The target is an SMI1/KNR4 family protein from Streptomycetaceae: MRITAGRSKVDAADDVGLDDEIPELSPGAPLRDAVARLRAQSFPPPVDGGRAAWVLRAGGPDGRPLAVVAQQWYEPRYLVDADGPVGDLAAPADGGPVLFFEYRHGSDPAEVHAELTGP

The starting binder is a nanobody, numbered sequentially along its chain: QVQLVETGGGLVQPGGSLRLSCTASGFTVENYVMTWYRQAPGKQRELVAVINGDDDDTNYTDSVRGRFTISRDNTKNMVYLQMNSLKPEDTAVYYCNVFGRNSWGQGTQVTVSS

Modelled complex:
């Protein structure tokens, strides 16, 4: 079973040629391994200047937040158990598993993470 | 055009030291996650060291932790790998890269032998 990945747009200059092939993701693999494989294929795409913050969500732009992923961070900061199976964590209620990267532009990723972990 | 050129490799005796340099052009290394990888003959390329973009925090593979130090100099647009207490198993071609980038330079050969 194939896991689908999508993302919000960055801008015209950064988005050229970026609707990339999604690597094969085993649904039983840990979420952290699935994210690492996507990042190894430049998904989400790098932004010039080395800074970009993304919120990883299950199912689409309104989905449950799973992690904050920053271009300037080697390790994402997860909001769920990153060792859980990606197929279960990415599944919306009535569709196949989807990982969605919401671009947060120039936001400080530590602040984005703090917003999502609040009371 | 992003280019990364590795220098500073050579032949060294066990217990010796080398400092590898990575000269970047076409972008500034500031803010990027920068990495050193190595590849021994017949083996897969493996991550050796990482330096974070925003806070310069570092991490290393277990076999080099405490012996190797990654650093960067944003004013010279360079990344370094200080390699101390070298062992024969450190023999490899060493590559500098931006994390997530799939294009590789020529690397620099490090050979640790008597």

All structures and outcomes here are computed predictions, and none has been measured in an experiment.

## Asn31Leu in CDR1

Asn31Leu is predicted to bind far worse than the starting nanobody, our initial baseline. Asn31 hydrogen-bonds to the backbone of target Gly49 and rests against Gly50 and Arg51. Leucine is similar in size but lacks the amide needed for that bond, which may explain why the variant cannot be placed reliably on the target.

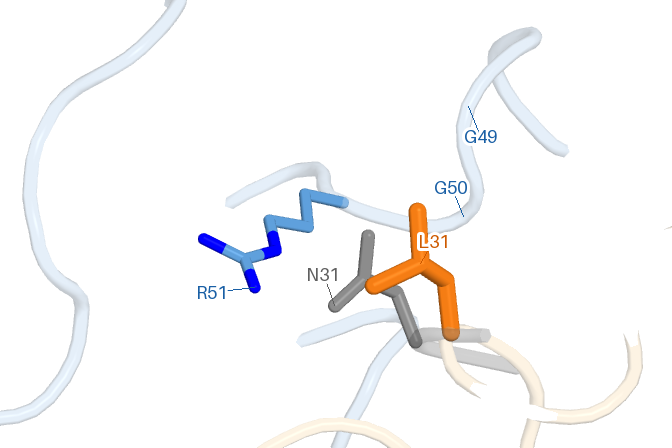
Asn31Leu, with the old side chain in gray, the new one in orange, and target Gly49, Gly50 and Arg51 in blue. The close-ups each come from a single predicted structure, whose polar contacts are dashed; the text goes by what most predictions agree on, which may be fewer bonds.

## Asn52Asp in CDR2

Asn52Asp leaves predicted binding about the same. Aspartate, close to asparagine in shape, keeps the hydrogen bond to the backbone of target Tyr74, although the binder's framework residue Leu47 loses touch with that tyrosine. The replacement is not carried forward.

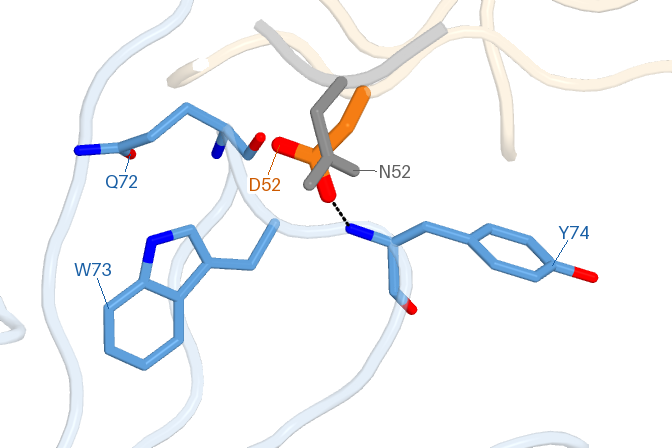
Asn52Asp beside target Gln72, Trp73 and Tyr74.

## Val33Ile/Asp54Val in CDR1 and CDR2

Val33Ile/Asp54Val is predicted to weaken binding greatly, and no dependable bound arrangement emerges. In the baseline, Val33 nestles against target Gln72, Trp73 and Tyr74, while binder Asp54 touches the first two and hydrogen-bonds to Trp73. Isoleucine may crowd the site, and a valine side chain cannot hydrogen-bond, but the two effects cannot be separated here.

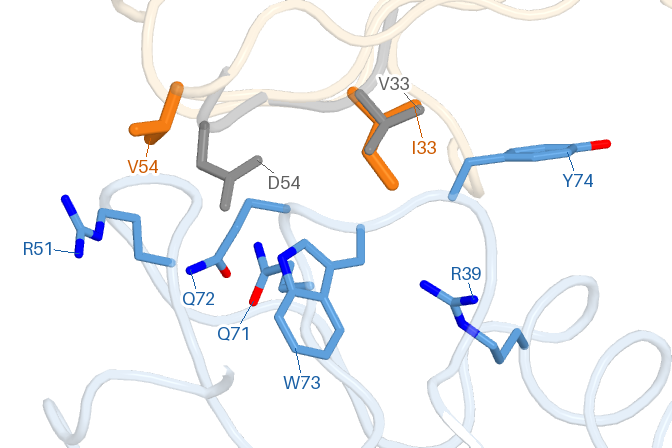
Val33Ile/Asp54Val with target Arg39, Arg51 and Gln71 through Tyr74.

## Gly53Leu in CDR2

Gly53Leu is computed to be highly unfavorable. Gly53 comes close enough to target Gln72 for their backbones to hydrogen-bond. A bulky leucine plausibly blocks this approach, though the variant's position on the target is too uncertain to tell.

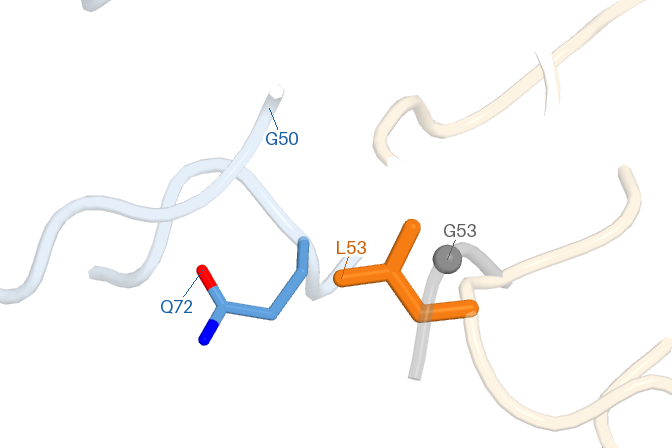
Gly53Leu laid onto the baseline's pose, with target Gly50 and Gln72.

## Tyr32Leu in CDR1

Tyr32Leu is predicted to destabilize the complex severely, leaving no trustworthy binding mode. Tyr32 lies against target Gly49 and Gly50 and hydrogen-bonds to the Gly49 backbone. Glycines leave the main chain exposed, and a flat aromatic ring probably covers it better than a branched leucine.

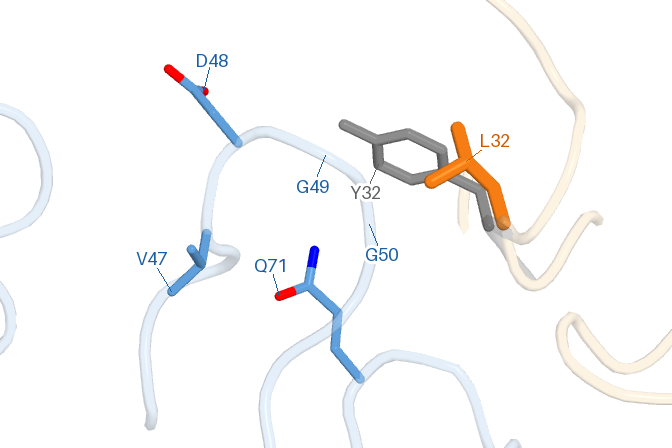
Tyr32Leu with target Val47 through Gly50 and Gln71.

## Asp57Ser in CDR2

Asp57Ser is predicted to improve binding and becomes the baseline. Neither aspartate nor serine touches the target consistently here, and elsewhere binder Asn102 loses its hydrogen bond to the backbone of target Ala40. The contacts do not explain the gain.

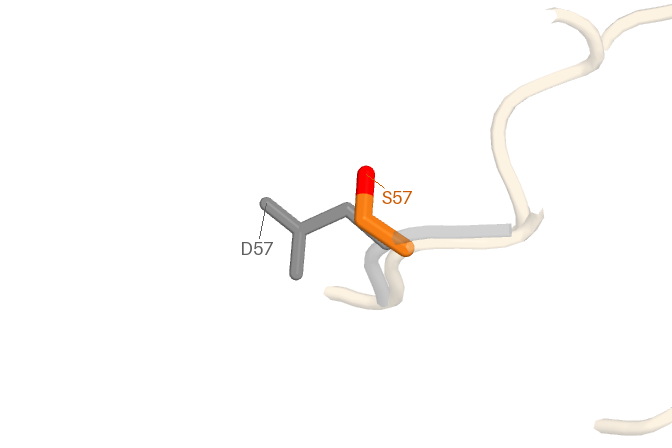
Asp57Ser, with no target residue near enough to be drawn.

## Gly53Ala in CDR2

Added to the Ser57 baseline, Gly53Ala is predicted to impair binding sharply. Alanine still touches target Gln72, but the bond between the backbones disappears. Binder Asn31 also loses its hold on target Gly49, Gly50 and Arg51. Even a methyl group seems enough to shift how the nanobody sits, with effects reaching a neighboring loop.

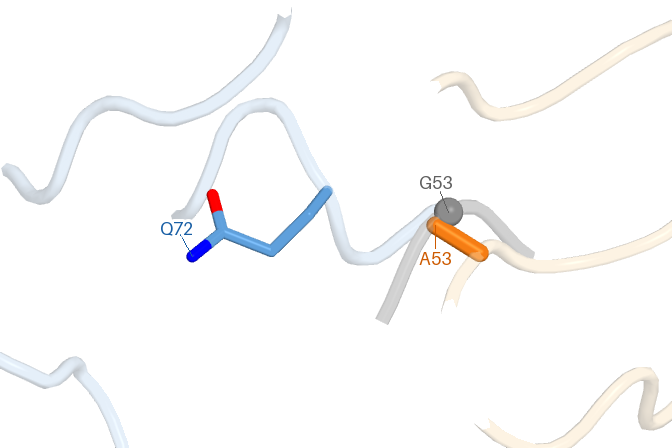
Gly53Ala next to target Gln72.

## Gly100Leu/Arg101Leu in CDR3

Gly100Leu/Arg101Leu is predicted to strengthen binding, and both replacements join Ser57 in the baseline. Leu100 keeps the backbone hydrogen bond that glycine makes to target Ser42 and adds contact with Arg39 and Gln71. Leu101 meets target Pro46, as the arginine does, and binder Asn102 gains a hydrogen bond to Ser42.

Leucine may fill space that glycine leaves empty, and a nonpolar side chain may suit the proline ring better than a charged one. Because the replacements arrive together, neither can take the credit alone.

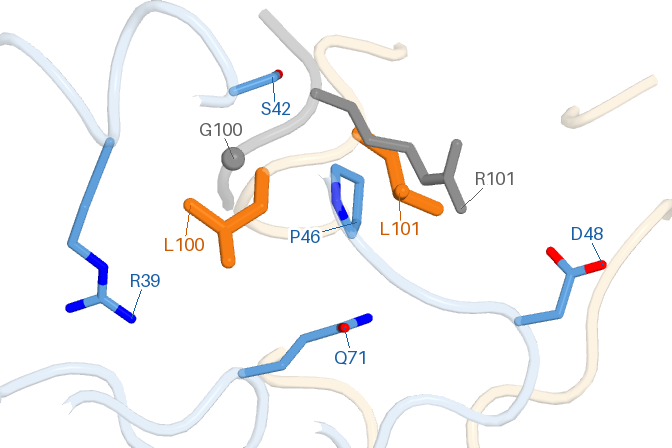
Gly100Leu/Arg101Leu among target Arg39, Ser42, Pro46, Asp48 and Gln71.

## Asp54Tyr in CDR2

Asp54Tyr is computed to be roughly neutral and is not kept. Tyrosine stays against target Gln72 and Trp73, reaches Asp108 and Pro109, and trades the hydrogen bond to Trp73 for bonds to Asp108 and the Gln72 backbone. Meanwhile, binder Leu100 and Asn102 lose their bonds to target Ser42. Gains in one loop may be offset by losses in another.

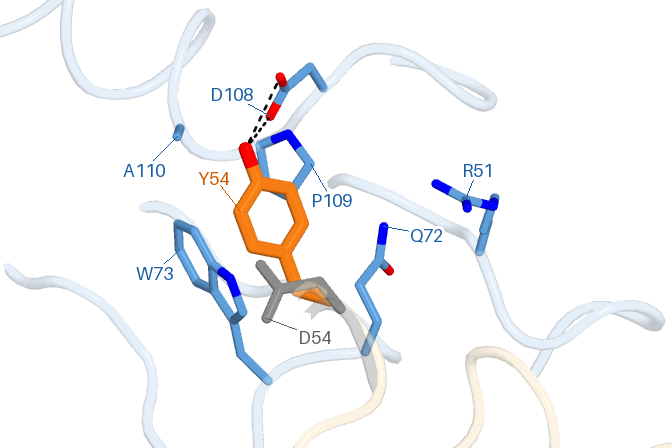
Asp54Tyr with target Arg51, Gln72, Trp73 and Asp108 through Ala110.

## Gly53Asp in CDR2

With Gly53Asp, the nanobody is predicted to bind far worse and has no well-defined placement. Aspartate brings bulk and charge to the spot where glycine bonds to the backbone of target Gln72. Since uncharged alanine and leucine also fare badly, lack of room or a need for glycine's flexibility is a likelier cause than charge.

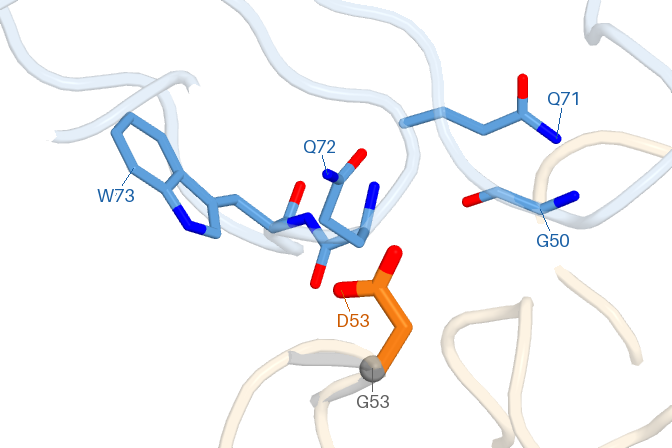
Gly53Asp laid onto the baseline's pose, with target Gly50, Gln71, Gln72 and Trp73.

## Phe99Val in CDR3

Phe99Val is predicted to weaken binding by a wide margin. Phe99 spans target Arg39 and Tyr74, whereas the shorter valine reaches only Tyr74. Hydrogen bonds from binder Tyr32 to target Gly49 and from binder Asn102 to target Ser42 also vanish. Aromatic rings pair well with both arginine and tyrosine, so this one may brace the wider interface.

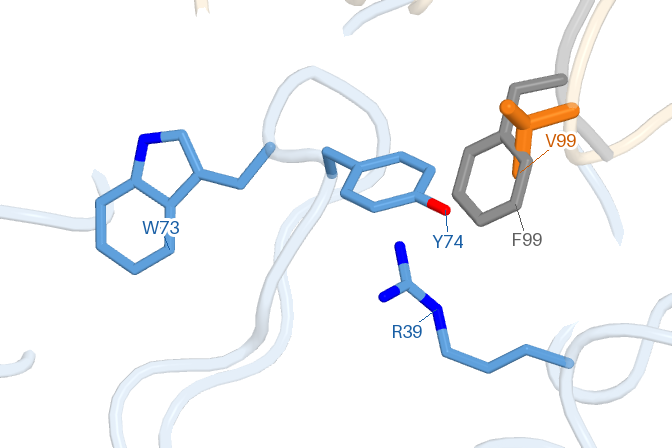
Phe99Val with target Arg39, Trp73 and Tyr74.

## Asn102Phe in CDR3

Asn102Phe makes little difference to predicted binding, so the baseline keeps asparagine. Phenylalanine gives up the hydrogen bond to target Ser42 and instead leans on Ala40 and Ser42, while binder Leu100 loses its own bond to that serine. The added surface contact appears roughly to compensate.

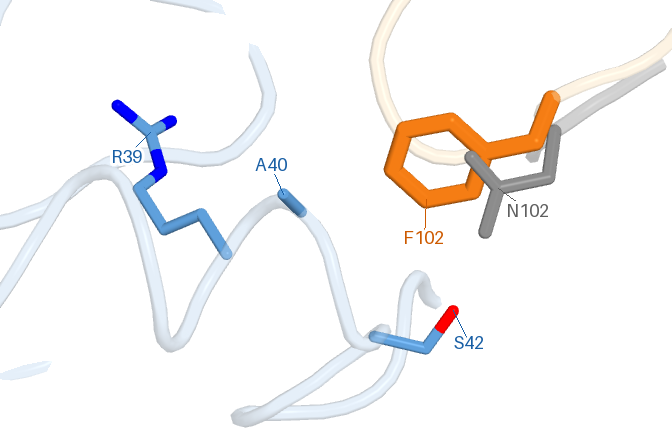
Asn102Phe beside target Arg39, Ala40 and Ser42.

## Gly53Thr/Phe99Glu in CDR2 and CDR3

Gly53Thr/Phe99Glu is computed to be strongly unfavorable, with no convincing model of the complex. Threonine adds a branched side chain where glycine approaches target Gln72, and glutamate removes the ring that touches target Arg39 and Tyr74. Glutamate could in principle pair with the arginine, but both binder positions have already proved sensitive, and either replacement could be responsible.

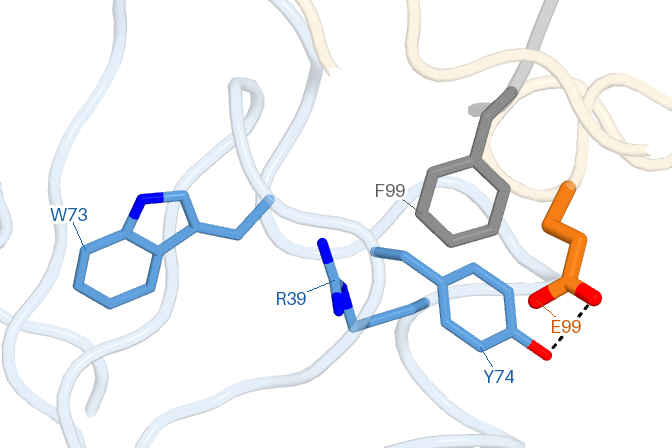
The Phe99Glu replacement with target Arg39, Trp73 and Tyr74.

## Val33Ala/Asn52Asp in CDR1 and CDR2

Val33Ala/Asn52Asp is predicted to destabilize the complex greatly. Ala33 keeps contact with target Tyr74 but loses Gln72 and Trp73. Asp52 retains the bond to the Tyr74 backbone and now touches Trp73. Binder Asn31 and Tyr32 lose their bonds to target Gly49, and Tyr32 exchanges contact with that glycine for target Gln71. Asn52Asp alone is about neutral in the starting design, which casts suspicion on alanine without isolating its effect.

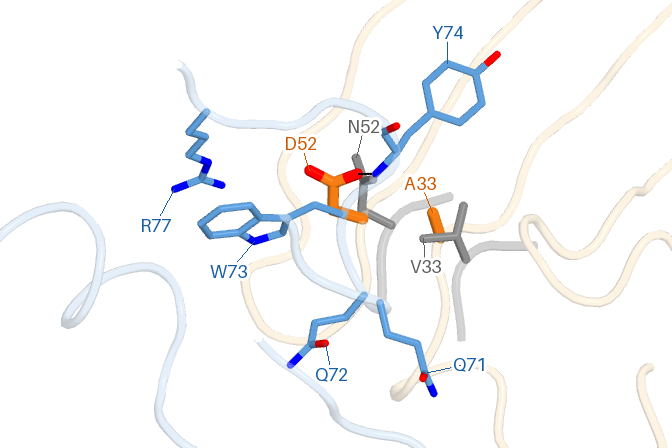
Val33Ala/Asn52Asp with target Gln71 through Tyr74 and Arg77.

## Asn52Ser/Leu100Arg in CDR2 and CDR3

Asn52Ser/Leu100Arg is predicted to impair binding severely. Ser52 bonds to the target backbone at Gln72 instead of Tyr74. Arg100 gives up leucine's contacts with target Gln71 and Ser42, bonds to the backbones of Arg39 and Pro44, and brings its positive charge close to that of Arg39. Binder Leu101 and Asn102 also lose their links to target Pro46 and Ser42, respectively. Charge repulsion may contribute, as may the shifted bond in CDR2.

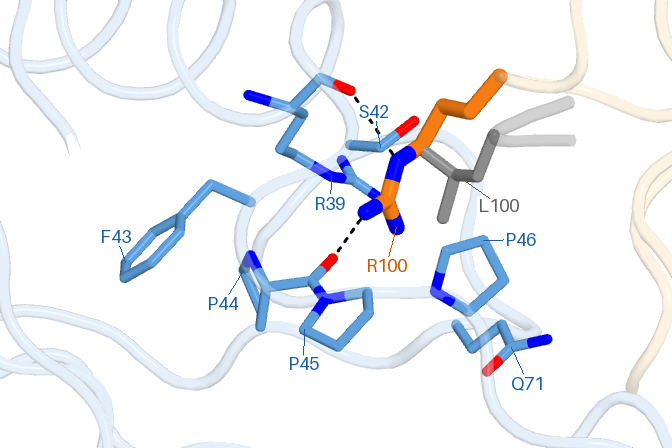
The Leu100Arg replacement with target Arg39, Ser42 through Pro46 and Gln71.

## Tyr32Phe/Asn52Tyr in CDR1 and CDR2

The Tyr32Phe/Asn52Tyr variant is predicted to bind much worse, and where it sits is unresolved. In the baseline, Tyr32 hydrogen-bonds to the target backbone at Gly49 and Gly50, and Asn52 does so at Tyr74. Phenylalanine keeps the ring but lacks the hydroxyl, while tyrosine at 52 is far larger than asparagine. Lost bonding, crowding or both could be the cause.

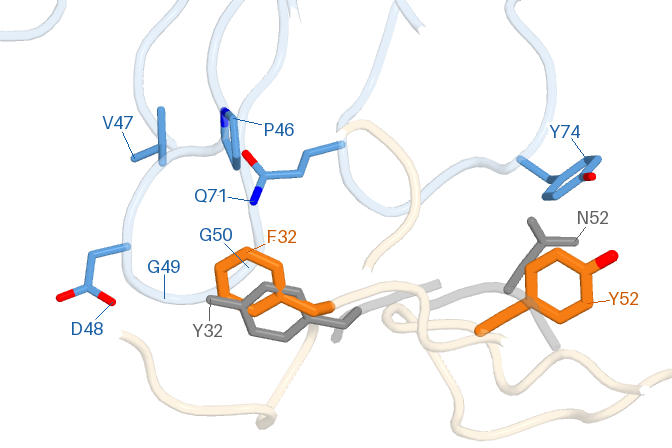
Tyr32Phe/Asn52Tyr with target Pro46 through Gly50, Gln71 and Tyr74.

## The resulting design and the target's preferences

The best design carries Asp57Ser/Gly100Leu/Arg101Leu and is predicted to bind far better than the start, with moderate confidence in the modelled interface.

Its sequence is: QVQLVETGGGLVQPGGSLRLSCTASGFTVENYVMTWYRQAPGKQRELVAVINGDDDSTNYTDSVRGRFTISRDNTKNMVYLQMNSLKPEDTAVYYCNVFLLNSWGQGTQVTVSS

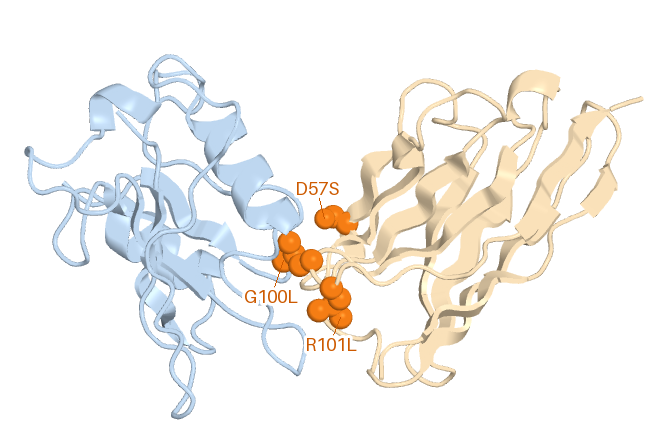
The final complex, with the target in pale blue, the binder in pale orange and the side chains that differ from the start as orange spheres.

The predictions favor a binder that fits closely to the exposed backbone of two target loops. Against target Gly49 through Arg51, they favor the amide of Asn31 and the hydroxyl-bearing ring of Tyr32 over leucine. Against target Gln72 through Tyr74, they favor glycine at binder position 53 and, less certainly, valine at 33 and asparagine or aspartate at 52.

In CDR3, the preferred arrangement is aromatic Phe99 spanning target Arg39 and Tyr74, followed by a pair of leucines covering target Arg39, Gln71 and Pro46. Serine is favored over aspartate at binder position 57 despite making no lasting contact, while positions 54 and 102 accept an aromatic ring without clear benefit.

The predictions argue against adding a side chain at 53, shrinking Phe99 or removing the hydrogen-bonding groups in CDR1, and more tentatively against placing positive charge beside target Arg39.